# Designing a minibinder against a VapC family toxin

The target is a type II toxin-antitoxin system VapC family toxin from Saprospirales.

Target sequence: MLIDSNIIIIASKLTNIGVLNYLKKREKALCASIVSKIEVLGYHQLKQVEKEFLNNFFNAIPILQLDAVVAEKAIELRQRKPLSLADSILAATALVNNLPLFTDNIKDYAGIKGLKLISVDDALSSS

Starting binder sequence: SLSDDKMEAFAREAVKAILKKSGEGSEAGLRAAYGVLYFLFIILPPEEEEESEDEEIERLYDFQKERYGDEFADVILEVFDKQFQ

Predicted starting complex, target first:
Amino acid sequence: MLIDSNIIIIASKLTNIGVLNYLKKREKALCASIVSKIEVLGYHQLKQVEKEFLNNFFNAIPILQLDAVVAEKAIELRQRKPLSLADSILAATALVNNLPLFTDNIKDYAGIKGLKLISVDDALSSS
Amino acid sequence: SLSDDKMEAFAREAVKAILKKSGEGSEAGLRAAYGVLYFLFIILPPEEEEESEDEEIERLYDFQKERYGDEFADVILEVFDKQFQ
Repeated sequence: MLIDSNIIIIASKLTNIGVLNYLKKREKALCASIVSKIEVLGYHQLKQVEKEFLNNFFNAIPILQLDAVVAEKAIELRQRKPLSLADSILAATALVNNLPLFTDNIKDYAGIKGLKLISVDDALSSS
Repeated sequence: SLSDDKMEAFAREAVKAILKKSGEGSEAGLRAAYGVLYFLFIILPPEEEEESEDEEIERLYDFQKERYGDEFADVILEVFDKQFQ
């Protein structure tokens, strides 16, 4: 399961322990994109305690790279619909690696053929 | 060890109790609270599945005591006893 940047931010908040617990249950199947690591750890207003926790989180899971295969797929996706650079790389990474994408922004990825999506509502409602 | 549902419930109460003890915005309290989450959700469990709930909580107590001090470690035991004893 590929986790988007916003899910990682949500999981780092002390008020959202349920999301963090969901990710723990799937820890052997979790990964993130290098793009998400850059977005999350690169945030200039990140508190030091949050940065330490998030750095430990990223060190505990595989970080998938933006290689030429993923880049070619991201180019194709951006040509078909208006996607942000980060969203196109995340969607391309999920498709190339045959992974579902866990996101709270299902609508952003709607209509991308072959892309399997997991919502926060689906994650928190299952037991 | 704690089940997933018990772990989530315990983590919520432990974080709440730590922040109440330290006061809102306390850096020491925030670090100790994130320490609980790091221990429970990020650190890989022991190789063996023979650990009891009490043994897991004792490891968390020791982890908190060594890194964040006695007051935050004592909160761990108080929350565990209140929730599951």

All structures and outcomes described here are computed predictions, not experimental measurements.

## Trial 1

F41Y+I42A+L44F gives a far poorer predicted binder than the starting design, which remains the working design. The variant cannot be placed reliably on the target. Beforehand, binder Phe41 lies against target Ile17, Leu20, Asn21 and Lys24, and binder Ile42 against target Phe53 and Phe57. Alanine may be too small to cover those rings, though the other changes could contribute.

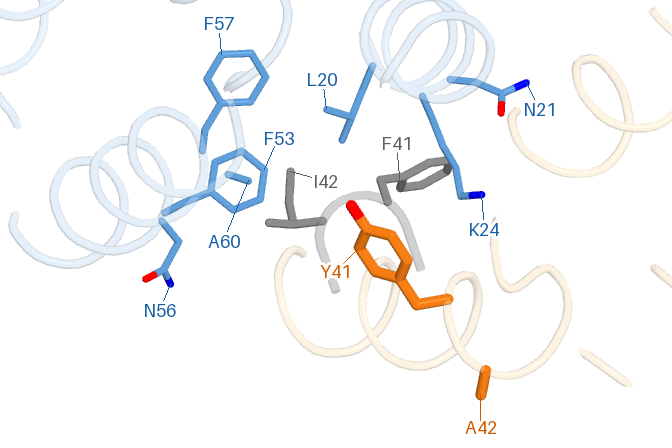
F41Y+I42A laid onto the earlier pose, with old side chains gray, new ones orange and target residues, including Asn21, Phe53 and Phe57, blue. Throughout, dashed lines are the polar contacts of just the one model drawn; some don't hold up in repeat predictions, and the text doesn't count them.

## Trial 2

With L30V+A33I+L44K, the design is a poorer predicted binder, and the changes are dropped. Binder Ile33 touches target Leu14 as alanine did, but binder Val15 and Leu37 lose that leucine. The bulkier isoleucine may crowd them away. Binder positions 30 and 44 only graze the target, before and after.

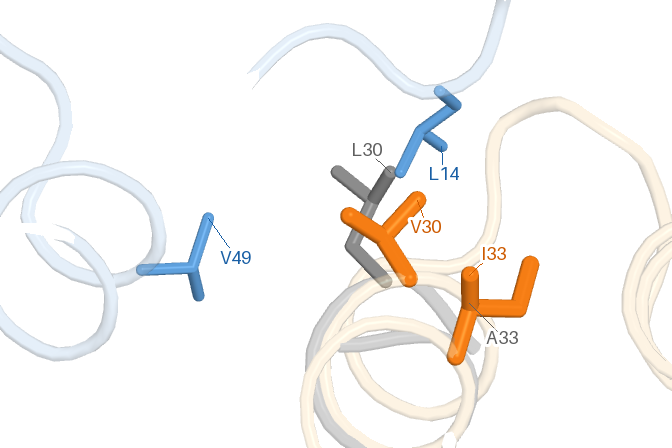
A33I+L30V beside target Leu14 and Val49.

## Trial 3

D4S+F41Y+I42L+D54E makes a better predicted binder and becomes the working design. Binder Tyr41 keeps the packing of phenylalanine and adds a hydrogen bond to target Asn21, as does the side chain of binder Ser4. Binder Leu42 covers target Phe53 and Phe57 and also reaches Asn56, while binder Leu44 gains a backbone hydrogen bond to target Lys24. Binder position 54 makes no lasting contact.

Adding polar bonds without giving up packing is a plausible explanation. Since F41Y also appears in trial 1, the loss there more likely involves I42A or L44F.

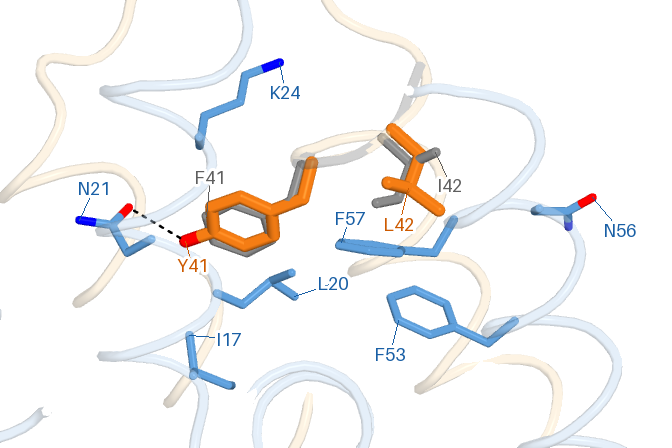
F41Y+I42L among target Ile17, Asn21, Phe53, Asn56 and Phe57.

## Trial 4

R12K+L30E+P46S yields a better predicted binder, and these changes are carried forward. Binder Glu30 trades leucine's packing against target Val49 for a salt bridge with target Lys47. In the binder's loop, Pro46 simply rested against target Glu27. Serine, with its hydroxyl and free backbone amide, hydrogen bonds to that glutamate and also touches target Lys24.

Binder Lys12 meets target Ile17 as arginine did. The new polar contacts appear to outweigh a lost salt bridge between binder Arg31 and target Glu52.

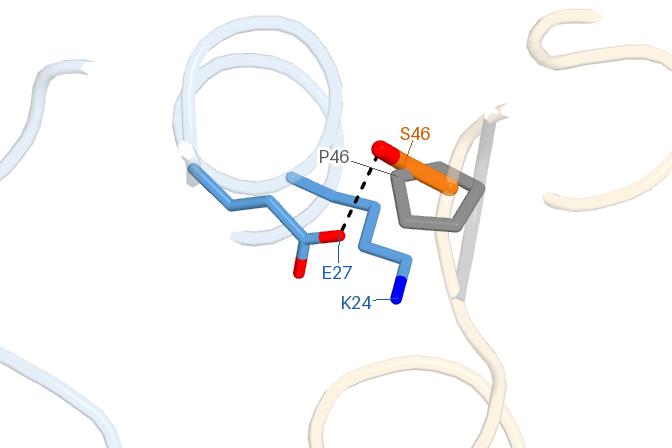
P46S next to target Lys24 and Glu27.

## Trial 5

After E13A+L19K+R67N, the design is about as good a predicted binder as before, and the changes are not kept. Binder positions 13 and 67 have no consistent partner on the target, and position 19 only brushes target Leu14, which probably explains the tolerance.

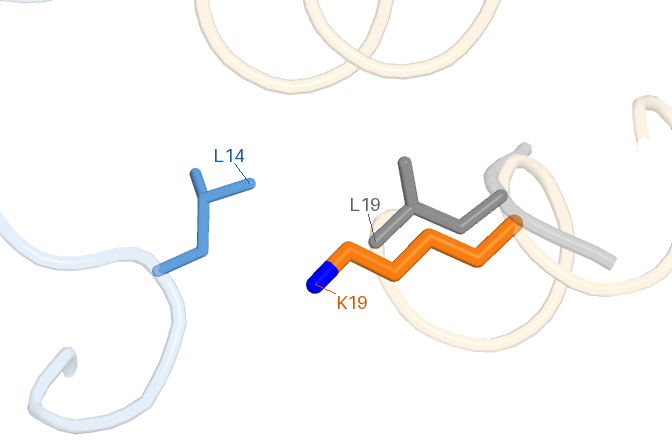
L19K near target Leu14.

## Trial 6

E8D+V15F+Y38P+Y41V produces a much poorer predicted binder, with no dependable bound arrangement. The changes remove the binder's Tyr38 ring from target Phe53 and Asn56, and its Tyr41 ring from the target helix around Asn21. Proline may also distort the binder's second helix, but these effects cannot be separated.

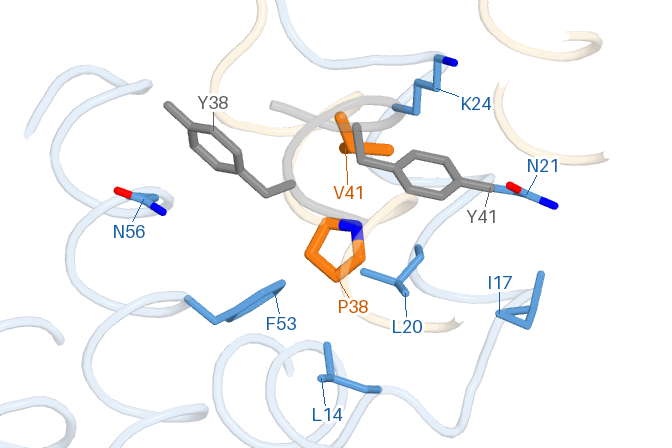
Y41V+Y38P with target Ile17, Leu20, Asn21, Phe53 and Asn56.

## Trial 7

The Y34N+Y38N+P45D variant is a far poorer predicted binder. In the working design, Tyr34 hydrogen bonds to the backbone of target Ser12 and lies against target Leu14, Val49, Glu50 and Phe53. Asparagine retains only Val49. Binder Asn38 bonds to target Asn56 but leaves Phe53, as does binder Leu37. Small polar side chains seem unable to cover this largely hydrophobic surface.

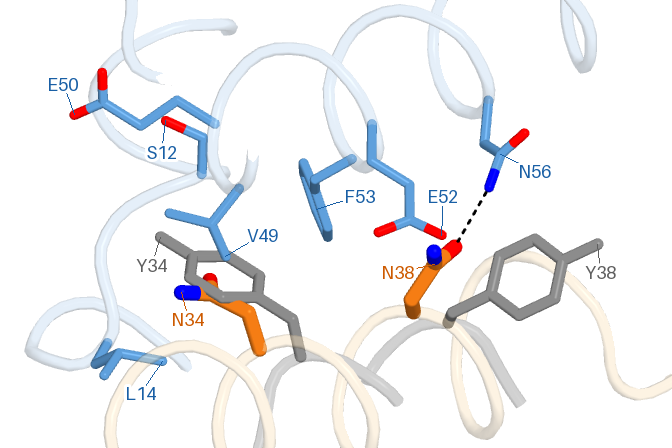
Y34N+Y38N facing target Ser12, Leu14, Val49, Phe53 and Asn56.

## Trial 8

R31I+Y34M+Y38V+L42I results in a poorer predicted binder. Binder Met34 keeps target Leu14, Val49 and Phe53 but loses the bond to Ser12. Binder Val38 and Ile42 retain their predecessors' partners, and Ile31 gains packing against target Gln48 and Val49. Preserved hydrophobic coverage may be why the loss is milder than in trial 7.

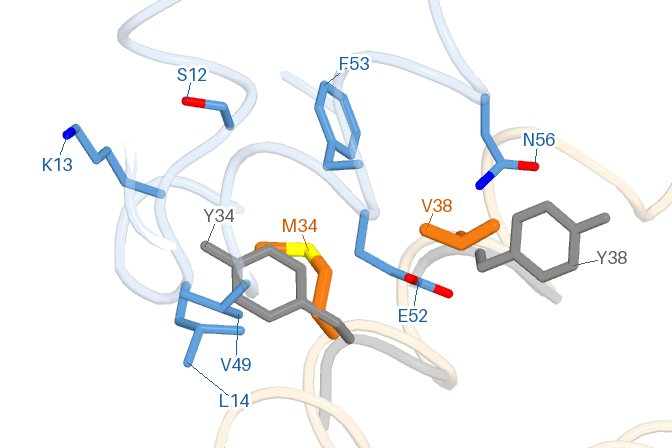
Y34M+Y38V alongside target Ser12, Leu14, Val49, Phe53 and Asn56.

## Trial 9

With S4T+E30D+L44M+S46T, the result is a poorer predicted binder. Binder Asp30 still pairs with target Lys47, but binder Thr4 lacks serine's side-chain bond to target Asn21. The binder's loop also loosens: Met44 loses the backbone bond to target Lys24, Thr46 slips off the target, and Glu47 loses its salt bridge with target Lys28. Together, these modest substitutions seem to cost useful polar contacts.

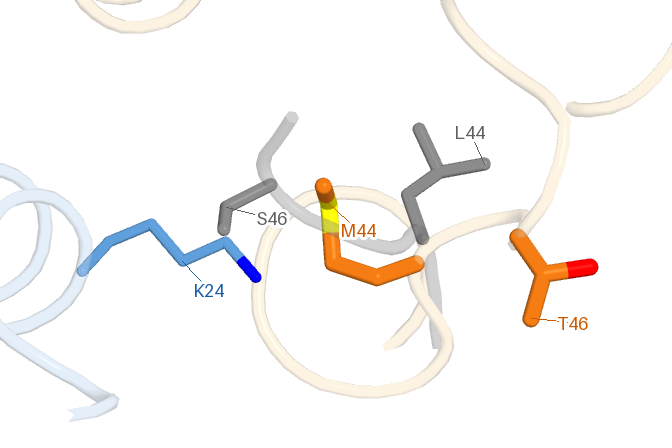
S46T+L44M near target Lys24, with the old binder laid onto the new pose.

## Trial 10

E8N+E30Q+Y34H+Y38N makes a much poorer predicted binder. Binder His34 keeps target Leu14 and Val49 but no longer reaches Ser12, Glu50 or Phe53, and binder Asn38 touches only target Phe53. The binder's neutral Gln30 cannot form the salt bridge to target Lys47, and its Asn8 loses the hydrogen bond to target Asn21. Both packing and polar losses probably matter.

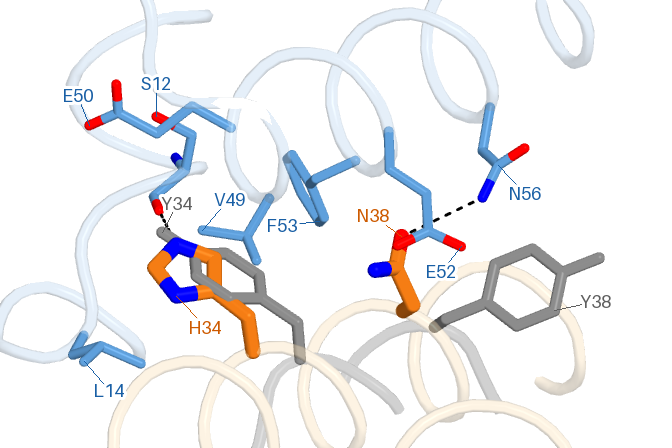
Y34H+Y38N with target Ser12, Leu14, Val49, Glu50 and Phe53.

## Trial 11

The combination S4P+E8S+L42I+S46T is a poorer predicted binder. Binder Ile42 and Thr46 preserve the earlier contacts, so threonine need not detach the loop as seen in trial 9. Binder Pro4 and Ser8, however, give up their positions' hydrogen bonds to target Asn21, making the first helix the likelier source of the loss.

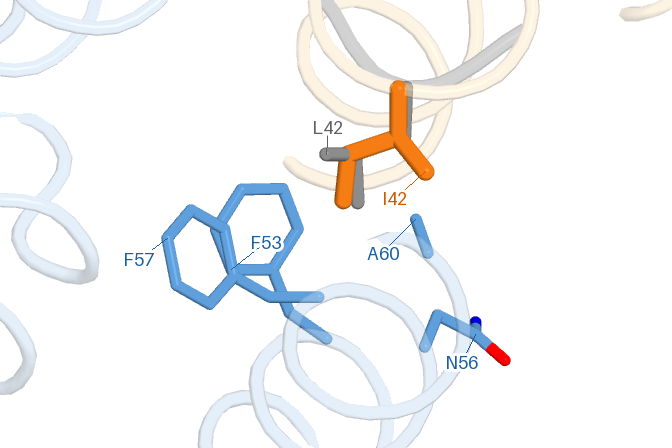
L42I against target Phe53, Asn56, Phe57 and Ala60.

## Trial 12

A11W+Y34F+Y38W+Y41W gives a far poorer predicted binder. Binder Trp41 reaches new target residues, including Leu23, Leu30 and Ile61, but abandons Ile17 and Asn21. Binder Phe34 lacks the hydroxyl that bonded to target Ser12, and binder Ser4 and Glu8 lose hydrogen bonds to target Asn21. The larger rings may gain packing by shifting the binder away from its polar partners.

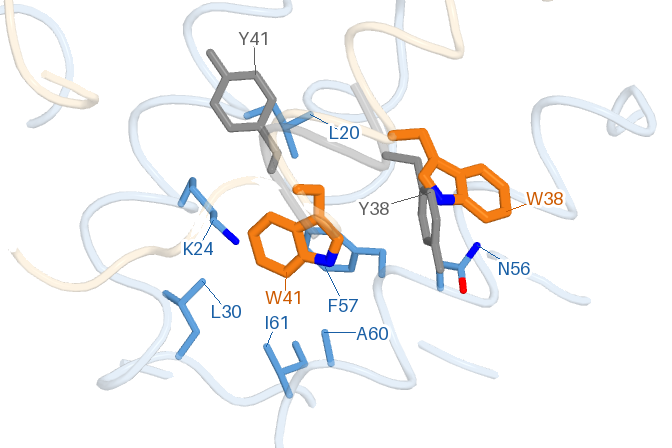
Y41W+Y38W among target Leu20, Lys24, Leu30, Phe57 and Ile61.

## Trial 13

S4D+M7F+Y38F+Y41F leads to a much poorer predicted binder. Binder Phe38 and Phe41 pack as the tyrosines did, and Phe7 picks up target Lys24. Yet binder positions 4 and 41 no longer hydrogen bond to target Asn21, and binder Leu44 loses its backbone bond to target Lys24. This suggests that packing alone does not replace those bonds.

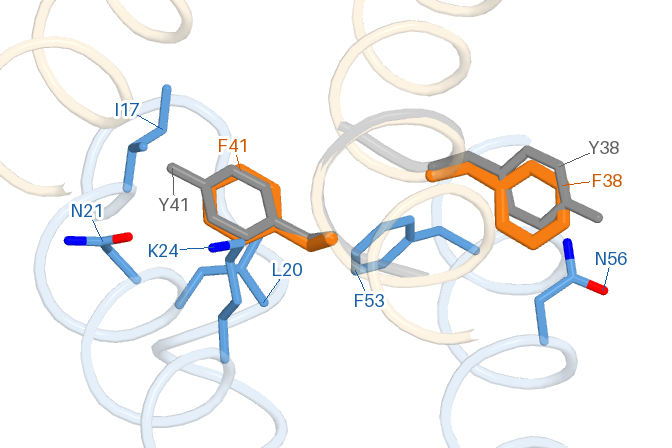
Y41F+Y38F beside target Asn21, Lys24, Phe53 and Asn56.

## Trial 14

Carrying E30K+Y34L+Y41F+L44G, the design is a far poorer predicted binder. Reversing the charge at binder position 30 removes the salt bridge with target Lys47. Binder Leu34, Phe41 and Gly44 lose the hydrogen bonds to target Ser12, Asn21 and Lys24, respectively. Much hydrophobic contact survives, again pointing to the polar interactions.

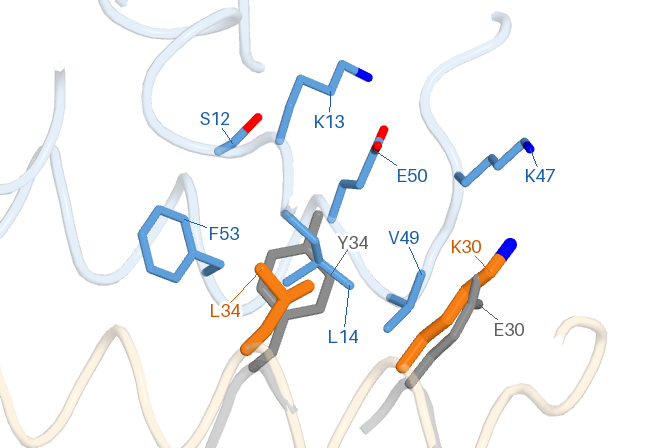
Y34L+E30K near target Ser12, Leu14, Lys47, Val49 and Phe53.

## Trial 15

S4A+A11E+L37K+Y41V yields a much poorer predicted binder, whose position on the target is uncertain. In the working design, Ala11 touches target Ile17, and Leu37 nestles among target Leu14, Ile17, Leu20 and Phe53. Burying charges there is likely costly, on top of removing binder Tyr41.

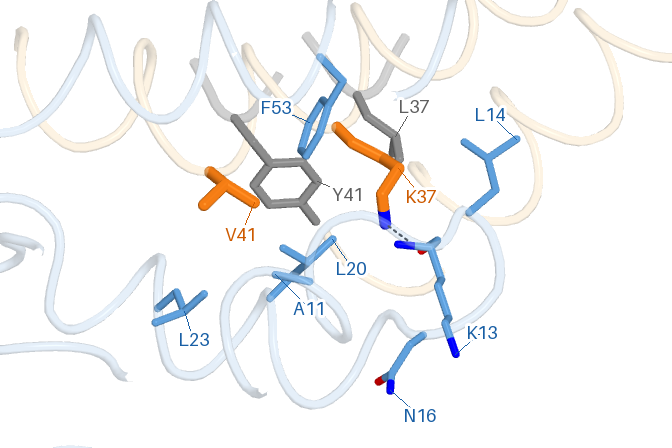
L37K+Y41V with target Leu14, Leu20, Leu23 and Phe53.

## Trial 16

M7R+S26P+E56D is neither a clearly better nor a clearly poorer predicted binder, so the working design stands. Binder Met7 only skimmed target Asn21. Arginine lies against target Lys24 but brings like charges together, and the effects may cancel. Binder positions 26 and 56 stay out of regular contact.

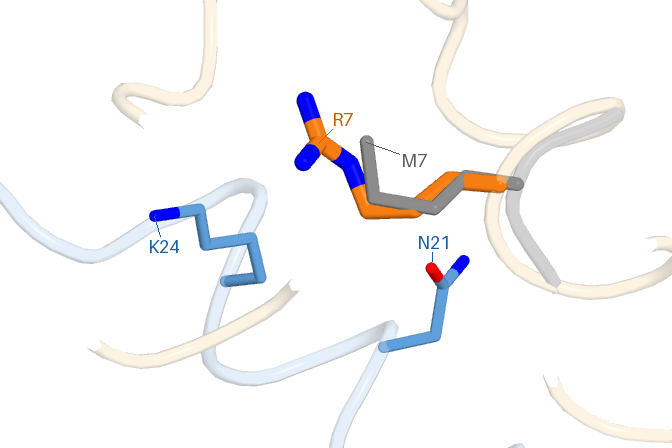
M7R next to target Asn21 and Lys24.

## Trial 17

From E30D+Y34V+S46D comes a far poorer predicted binder, with no trustworthy model of the complex. Valine at binder position 34 is probably too short to span target Ser12 and Phe53, and binder Asp46 would put a negative charge beside target Glu27. Aspartate at binder position 30 keeps its salt bridge in trial 9, making it a weaker suspect.

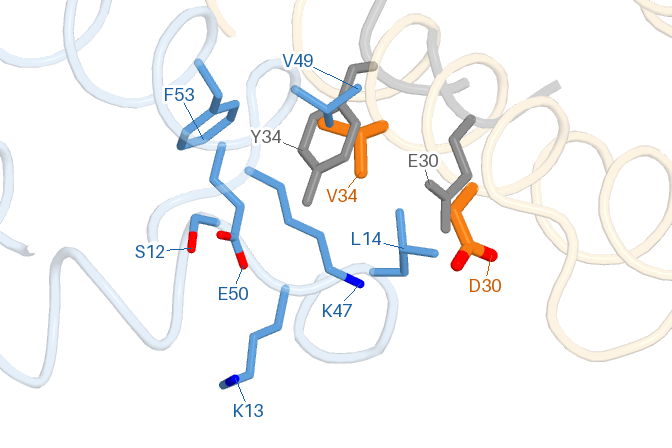
Y34V+E30D alongside target Ser12, Leu14, Lys47 and Phe53.

## Trial 18

S4V+E8S+Y34D+L37V is a much poorer predicted binder and has no reliable placement. Binder Asp34 would set a charge against hydrophobic target residues and near target Glu50, while binder Val37 shortens a central side chain. The changes at binder positions 4 and 8 probably also sacrifice bonds to target Asn21.

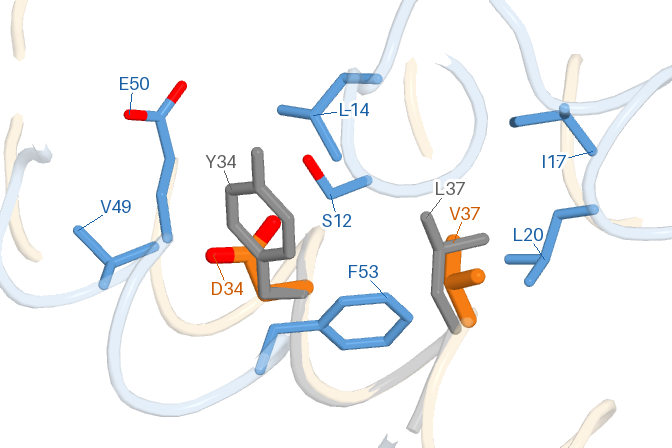
Y34D+L37V laid onto the earlier pose, among target Leu14, Ile17, Glu50 and Phe53.

## What this target wants from a binder

The best predicted binder is the working design from trial 4, which differs from the start by D4S+R12K+L30E+F41Y+I42L+P46S+D54E and has a confidently modelled interface.

Final sequence: SLSSDKMEAFAKEAVKAILKKSGEGSEAGERAAYGVLYFLYLILPSEEEEESEEEEIERLYDFQKERYGDEFADVILEVFDKQFQ

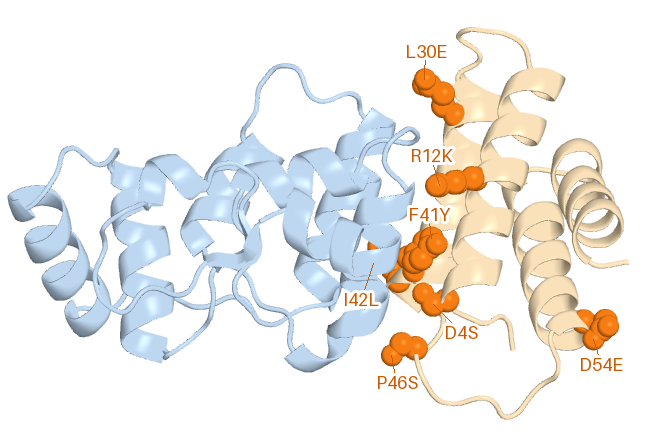
The whole final complex, with the target pale blue, the binder pale orange and side chains that differ from the start as orange spheres.

The predictions favor a hydrophobic center secured by hydrogen bonds, although grouped changes leave each position's role an inference. Binder Tyr34, Leu37, Tyr38, Tyr41 and Leu42 cover the target surface formed by Leu14, Ile17, Leu20, Val49, Phe53 and Phe57, supported by the binder's small Ala11, Val15 and Ala33. Tyrosine suits binder positions 34 and 41 because it packs while bonding to target Ser12 and Asn21, respectively. Every variant replacing either tyrosine is a poorer predicted binder.

Around this center, the predictions favor binder Ser4 and Glu8 bonding to target Asn21, an acidic residue at binder position 30 facing target Lys47, and a binder loop whose Leu44, Ser46 and Glu47 engage target Lys24, Glu27 and Lys28. They disfavor charged or small polar residues in the center, proline within the second helix, several enlarged rings at once, and substitutions that keep the packing but remove its hydrogen bonds.